# Recognition of an archaeal lipoate–protein ligase by a nanobody

The target is a lipoate–protein ligase from Candidatus Bathyarchaeota archaeon, and the sequence may represent a single domain of it.

Target sequence: MERSADYKASGGKLVRIRLTEEAGHIRSVRITGDFFLIPEESVGKLEKMLEDTPLREQEIRLLVNRFYSATQAQGAGVTPDDFVKALLATREV

Starting nanobody (VHH): QVQLVESGGGLVQAGGSLRLSCGASGTTVSDHRVGWYRQASGKQRELVASIFQDGFTLYADSVKGRFTISRDNAKNTVYLQMNSLKPEDTAVYYCKALNLDGRDAPDYWGQGTQVTVSS

The predicted pose of the binder on its target:
């Protein structure tokens, strides 16, 4: 099942999510937008870490927080909570 | 070169238990999200359980309360304890270590171990 959301972060930046879900779990995800992550390859690592994760708030929040601690990523115009909310917004038709 | 080797599969009666092992060489298991996947005949491979670098675990709803994933860093091994086995658990079980070198970097897979649960 394909799901998507365009989420406006609190700093005004766009976070665009396109994901495929199967049986309540993320199968694949692409995260784009006009935010910046440093290092820039960090977005791809977040995408990979989300694979096979239940599309539920508790699990998503734990993973996004784990991503920042594991990669030392720094966001410009986007926060960890913005990614969480963007991912959860894909559940709304 | 990274290598994952599964072991511990076999034939077991329903209600029984098995413990699968995923031994790693060429990498450290605690540096990876490691998952157990299974593929029943004629079906797509599905995630069963996952353990993250920091020890956080996830389970498929079909195995919650019956299966436990764990890691022994000294032995560089990830385990899947499978209790209360059902015929529906019959599959080839694979371990995978997530490769975060890049978006397109292939993940590391073991060769699989057969689990057969008879009624």
């Amino acid at each position: 099942m394909e799901r998507s959301a365009d989420y406006k972060a609190s700093g005004g930046k766009l976070v665009r999510i396109r994901l495929t879900e199967e049986a309540g779990h993320i199968r694949s995800v692409r995260i784009t937008g006009d935010f910046f992550l440093i290092p820039e390859e960090s977005v791809g690592k977040l995408e990979k870490m989300l694979e096979d994760t239940p599309l539920r708030e508790q699990e998503i929040r734990l993973l996004v927080n784990r991503f920042y601690s594991a990669t030392q990523a720094q966001g410009a115009g986007v926060t960890p909570d913005d990614f969480v909310k963007a991912l959860l917004a894909t559940r709304e038709v | 070169q990274v290598q994952l080797v599964e072991s511990g599969g076999g034939l077991v009666q329903a209600g029984g238990s098995l413990r699968l092992s995923c031994g790693a060489s060429g990498t450290t298991v605690s540096d990876h999200r490691v998952g157990w996947y299974r593929q029943a005949s004629g079906k797509q491979r599905e995630l069963v359980a996952s353990i993250f670098q920091d020890g956080f675990t996830l389970y498929a709803d079909s195995v919650k309360g019956r299966f436990t994933i764990s890691r022994d860093n000294a032995k560089n091994t990830v385990y899947l304890q499978m209790n209360s086995l059902k015929p529906e658990d019959t599959a080839v079980y694979y371990c995978k270590a997530l490769n975060l070198d890049g978006r397109d970097a292939p993940d590391y897979w073991g060769q699989g171990t057969q689990v057969t649960v008879s009624s």

All structures and binding effects described here are predicted by a model, and none has been measured. Residues are numbered sequentially along each chain, without an antibody numbering scheme.

## The site

The nanobody faces two helical stretches of the target and the loop between them. The first stretch carries G44, K45, E47, K48 and M49, the loop includes E51, D52, T53 and P54, and the second stretch presents E59, L62, L63 and R66.

In the starting design, the first running best, CDR3 gathers around target K48 while CDR2 lies against the second stretch. Between them, binder Y37, L47 and K96 meet target D52 with a hydrogen bond, packing and a salt bridge.

## CDR1, CDR2 and their neighbours

The first candidate combines R33K/D54L/L58E and ranks far lower than the start. Binder R33, in CDR1, normally donates a hydrogen bond to the backbone of target M49. In CDR2, D54 forms a salt bridge with target R66, and L58 rests against target E59. The mutations remove the charge needed for that bridge and may bring two acids together, but the candidate cannot be placed reliably on the target, and the three effects cannot be separated.

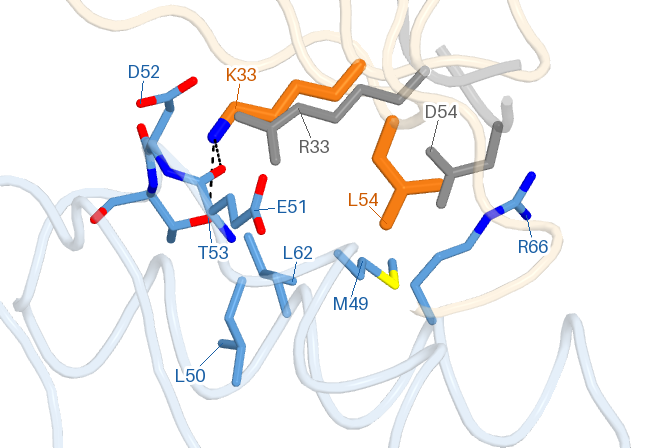
R33K and D54L near target M49, D52 and R66, with old side chains in gray, new ones in orange and target residues in blue. Here and below, any dashes link polar atoms that lie close in one sampled model; only those that persist from model to model count as bonds in the text.

For R33N/Q53D/L98D, the predicted effect is negative. Asparagine lacks the reach of the arginine that bonds to target M49, and aspartate replaces a CDR3 leucine lying against target K48. Binder Q53, in CDR2, has no lasting contact to lose. The new complex is too uncertain to show which change matters.

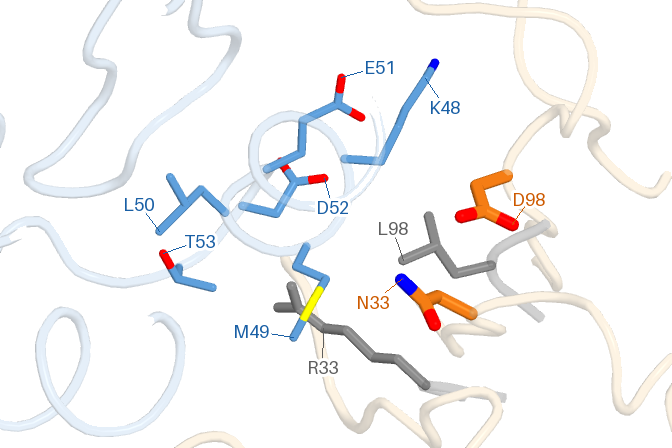
R33N and L98D beside the target segment from K48 to T53.

T28I, in CDR1, ranks about level with the running best. Neither threonine nor isoleucine keeps hold of the target here, which probably explains the indifference to polarity. A hydrogen bond appears between binder framework Q44 and target E22 without evident benefit, and the mutation is not kept.

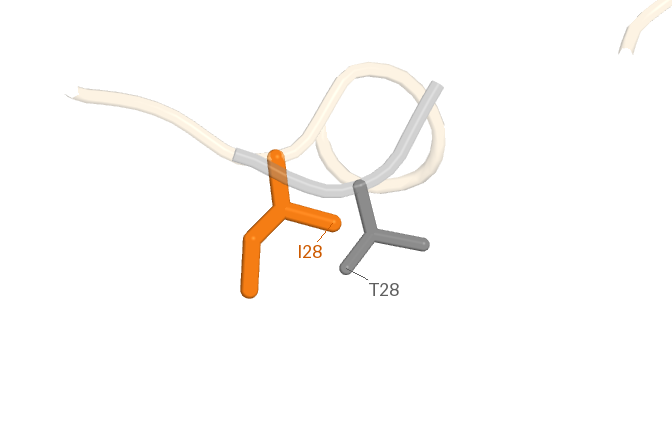
T28I, with no target residue close enough to be drawn.

With F56Y, the predicted effect is neutral. This CDR2 ring lies against target L62, and as tyrosine it also reaches target R66. The added hydroxyl seems to be tolerated, but the wider contact brings no clear advantage, so phenylalanine stays.

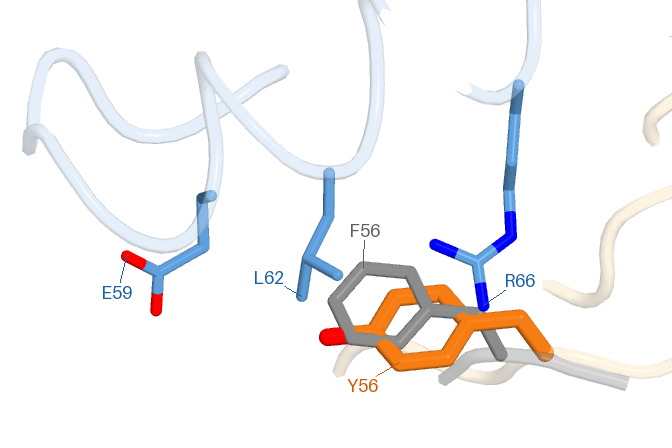
F56Y with target E59, L62 and R66.

The candidate D54P/N99Y/L100N ranks far lower. Proline cannot replace the salt bridge to target R66, and it constrains the CDR2 backbone. In CDR3, the backbone of N99 originally bonds to target K48, while L100 leans on target K45 and K48, whose long carbon chains suit a nonpolar partner. Any of these contacts could suffer, and no dependable binding arrangement emerges to settle the matter.

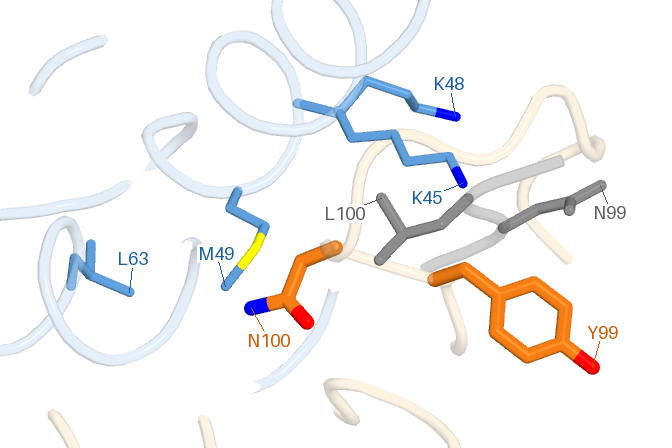
L100N and N99Y near target K45, K48, M49 and L63, with the variant laid onto the earlier design's pose.

R33A alone has a strongly negative predicted effect. Alanine removes the guanidinium group and most of the chain that carries it toward the backbone of target M49, and the nanobody no longer takes up a well-defined position. This isolates binder R33 as important, plausibly because it delivers a hydrogen bond donor over a long distance. Its loss may also contribute to the results of the first two candidates.

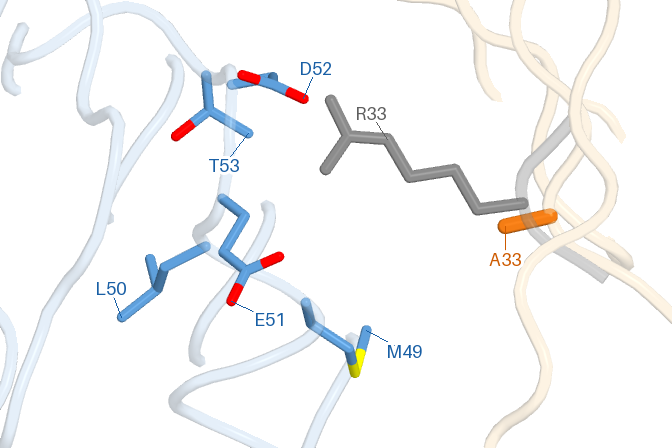
R33A opposite target M49, L50, E51, D52 and T53.

F52W leaves the ranking essentially unchanged. The CDR2 phenylalanine touches target L63, whereas the larger indole spreads to target M49 and R66 as well. There appears to be room for a bigger ring, yet filling it from this position earns nothing clear, and the mutation is set aside.

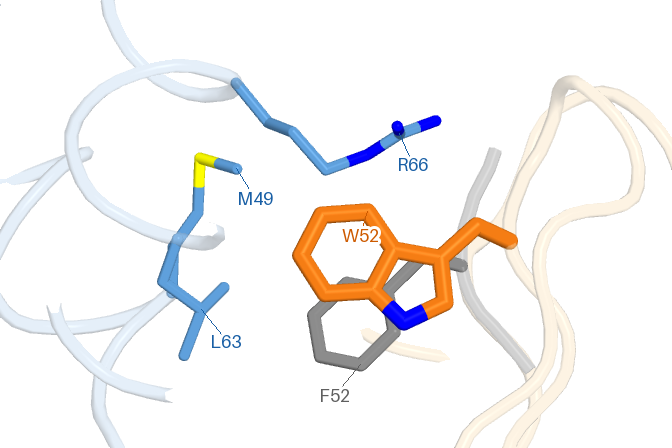
F52W among target M49, L63 and R66.

The predicted effect of L58F is negligible. The CDR2 side chain exchanges contact with target E59 for contact with target P54, while binder L100 loses its packing against target K48. Aromatic rings often sit well on proline, but here the contacts seem merely redistributed. Leucine stays.

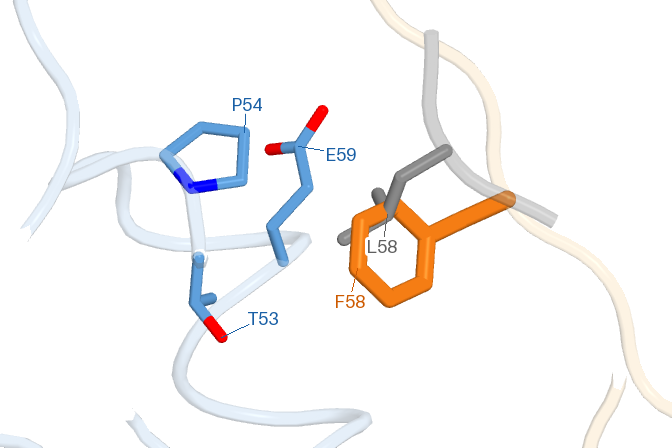
L58F with target T53, P54 and E59.

## CDR3 and the surroundings of target K48

R33W/N99D/L100Y ranks far lower than the running best. It replaces the arginine that bonds to target M49 and alters two CDR3 residues that engage target K48. The new contacts cannot be assigned with confidence. Since losing R33 is costly by itself, the result says little about aspartate or tyrosine in CDR3.

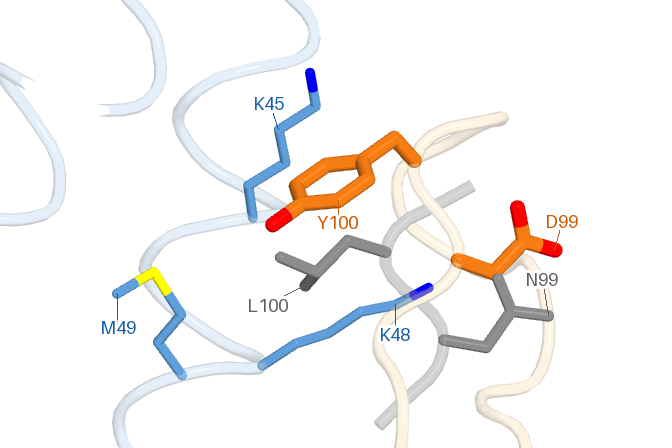
L100Y and N99D near target K45, K48 and M49.

For A105E, the ranking holds roughly steady. This CDR3 residue bonds to target K48 through its backbone, and glutamate does the same without adding a salt bridge. A main-chain contact is presumably rather insensitive to the side chain. The starting design remains the running best.

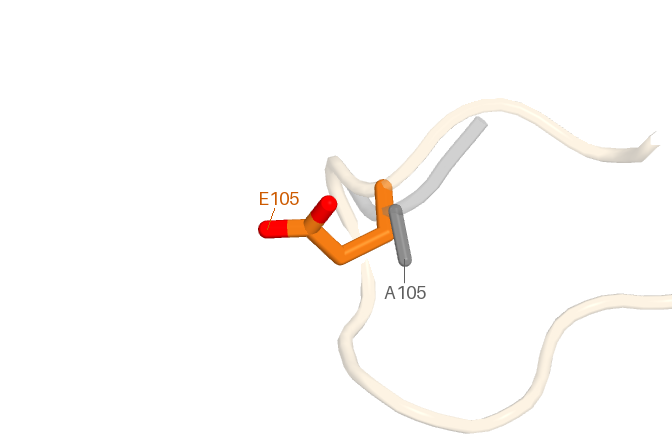
A105E, with no target residue near enough to appear.

L98S has a strongly positive predicted effect and becomes the running best. The leucine presses against target K48, whereas serine makes no persistent target contact. Elsewhere, binder F56 gains contact with target L63, binder Q44 bonds to target E22, and binder N99 loses its backbone bond to target K48. These changes do not readily explain so large a gain. A small polar residue may let CDR3 settle more comfortably, but that is an inference.

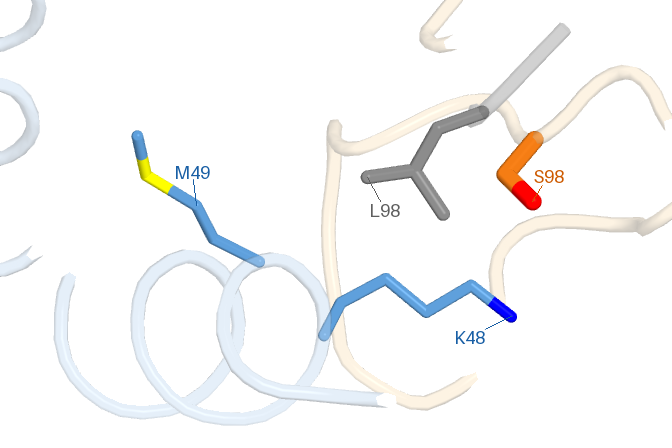
L98S beside target K48 and M49.

## CDR2 and CDR3 on the two helical stretches

With S98 carried forward, L58Y ranks lower. Leucine now only grazes target T53, P54, E59 and L63, while tyrosine settles against E59. Binder F52 and F56 both lose contact with target L63. Binder D61 also approaches the like-charged target E59, although binder K64 moves away from target R56. The tyrosine probably shifts CDR2 off its hydrophobic seat. Ring size alone is an incomplete explanation, since phenylalanine is tolerated in the starting design.

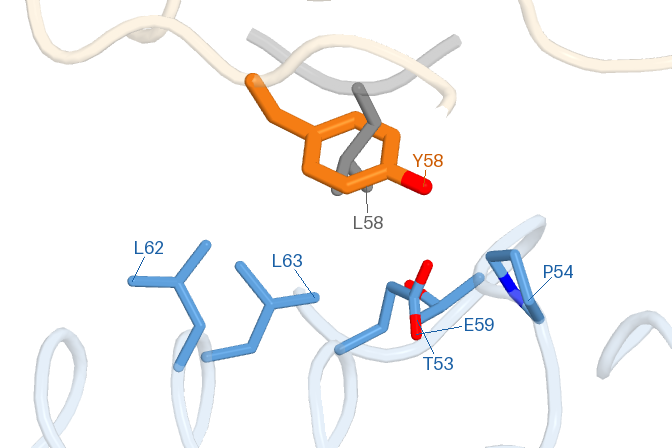
L58Y amid target T53, P54, E59, L62 and L63.

The predicted effect of G102R is strongly negative. This CDR3 glycine skims target G44, K45 and K48, and arginine finds no stable partner in its place. The backbone bond from binder A105 to target K48 disappears, and a new salt bridge from binder D101 to target K45 does not compensate. Glycine may allow a turn or close approach that a side chain disrupts.

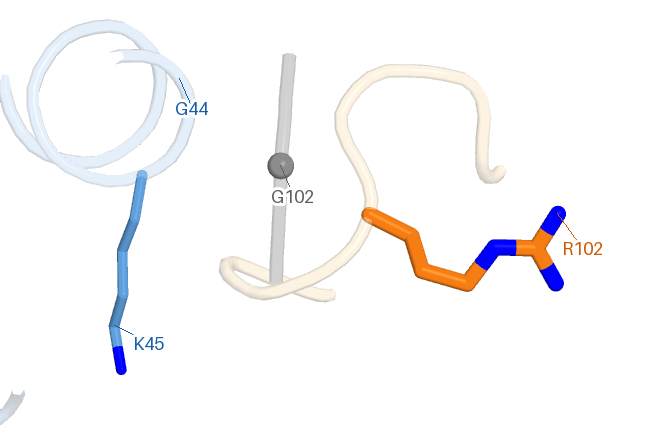
G102R near target G44 and K45.

D54T, in CDR2, ranks far lower. Aspartate pairs with target R66, but the short, uncharged threonine holds no steady contact. Binder L58 gains packing against target L63, while binder D61 comes close to the like charge of target E59. The likeliest cause of the drop is that the salt bridge is lost with nothing at that position to replace it.

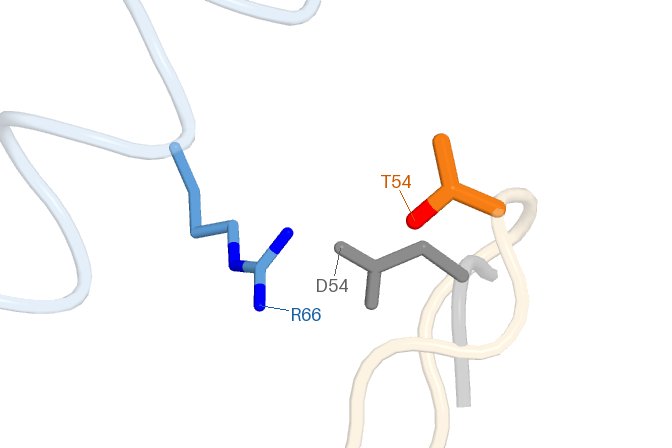
D54T facing target R66.

For L100N on its own, the predicted effect is negative. In the running best, this CDR3 leucine covers target K48 and M49, whereas asparagine touches target K45 instead. An amide is probably a poorer match for methionine and the carbon chain of lysine than a branched hydrocarbon of similar size.

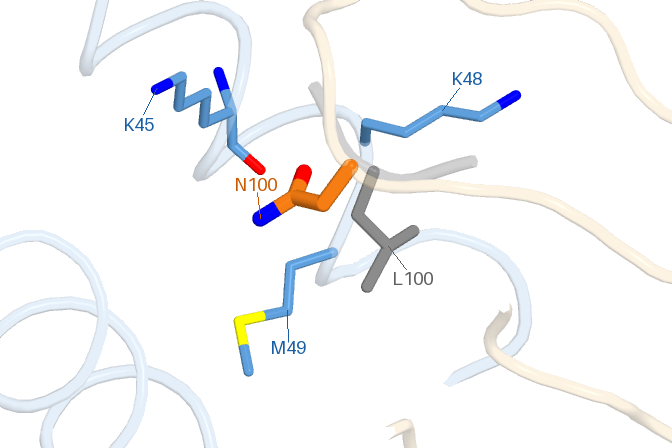
L100N with target K45, K48 and M49.

The candidate D54W/F56Y/A105G ranks higher, and all three mutations join S98 in the running best. Binder W54 trades the salt bridge for packing across target M49, L63 and R66. Binder Y56 keeps target L62 and L63 but leaves R66, and binder G105 preserves the backbone bond to target K48. Binder R33 gives up its bond to target M49 and lies against target D52.

An indole can cover hydrophobic side chains and also lie along an arginine, so it may supply the replacement contact that threonine lacks. Tryptophan is not tested alone here, however, and the gain belongs to the combination.

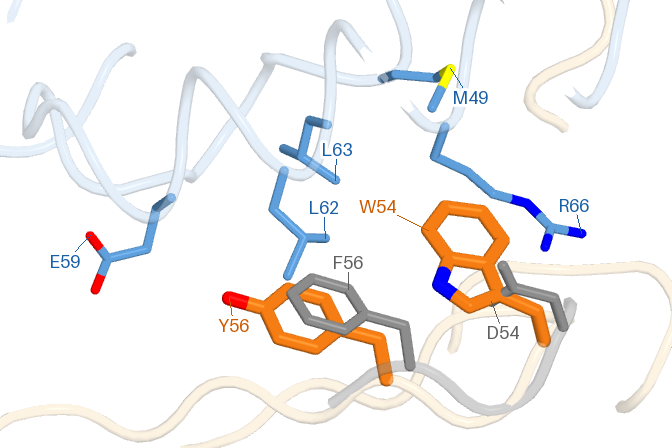
F56Y and D54W with target M49, E59, L62, L63 and R66.

Against this running best, G102N ranks lower. Glycine's light contact with target G44, K45 and K48 is gone, and asparagine establishes no lasting contact of its own. Binder R103 loses its main-chain bond to target G44 and its packing against target R30, and binder G105 loses its bond to target K48. Binder D101 again pairs with target K45. Two quite different side chains thus disturb the loop in similar ways, suggesting that its shape depends on glycine.

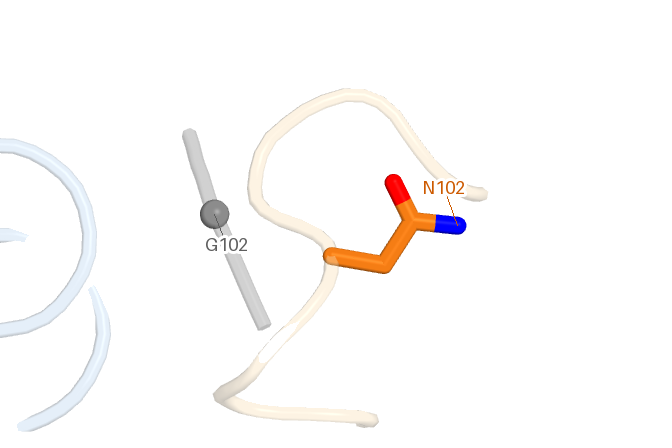
G102N, with the old binder laid onto the new pose and no target residue close enough to be drawn.

W54L/N99Q/L100N has a strongly negative predicted effect. It shrinks the side chain spanning target M49, L63 and R66, lengthens one that only brushes target K48, and makes the partner of target K48 and M49 polar. The resulting complex is too poorly defined to interpret. L100N is unfavorable alone in an earlier design, but the shares of the other two mutations are unknown.

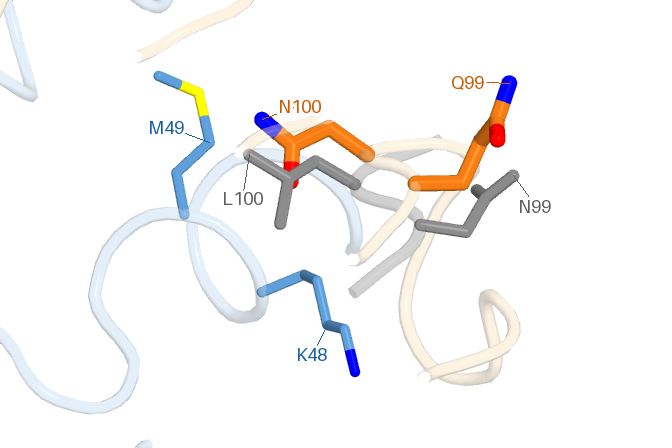
L100N and N99Q beside target K48 and M49.

## The interface as a whole

The best design overall carries D54W/F56Y/L98S/A105G. It ranks far higher than the start, and its interface is predicted with confidence.

Final sequence: QVQLVESGGGLVQAGGSLRLSCGASGTTVSDHRVGWYRQASGKQRELVASIFQWGYTLYADSVKGRFTISRDNAKNTVYLQMNSLKPEDTAVYYCKASNLDGRDGPDYWGQGTQVTVSS

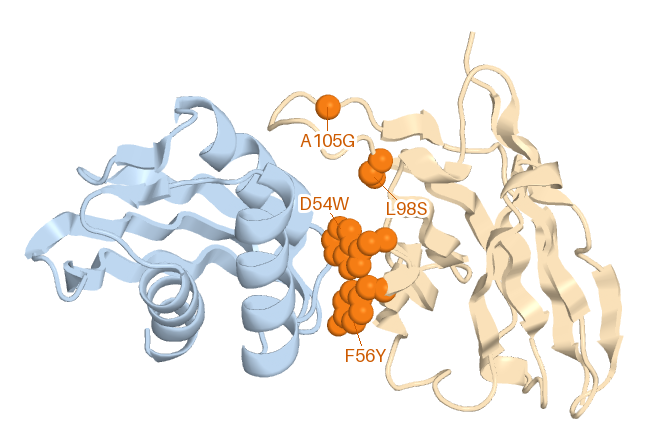
The whole final complex, with the target in pale blue, the binder in pale orange and side chains that differ from the start as orange spheres.

At the target's central loop, the predictions favor a long hydrogen bond donor at binder position 33. In the final design, this arginine bonds to the backbone of target E51 and D52, and every candidate that replaces it ranks lower. Binder Y37, L47 and K96 complete the setting for target D52, although no mutation tests them.

Over target M49, L62, L63 and R66, the favored surface is aromatic, made of binder F52, W54 and Y56. Position 54 appears to need a side chain that engages target R66, either by charge or by broad packing. Phenylalanine and tyrosine both serve at binder position 56, and leucine suffices at 58.

Around target K48, the predictions favor a CDR3 with a small serine at 98, a hydrophobic leucine at 100 and glycine at 102. Position 105 contributes its backbone and tolerates different side chains. Binder R103 and D107, also untested, add salt bridges to target E47 and K48, respectively. The changes to avoid in the binder, on these predictions, are replacing R33, leaving position 54 without a partner, placing tyrosine at 58 or asparagine at 100, and adding a side chain at 102.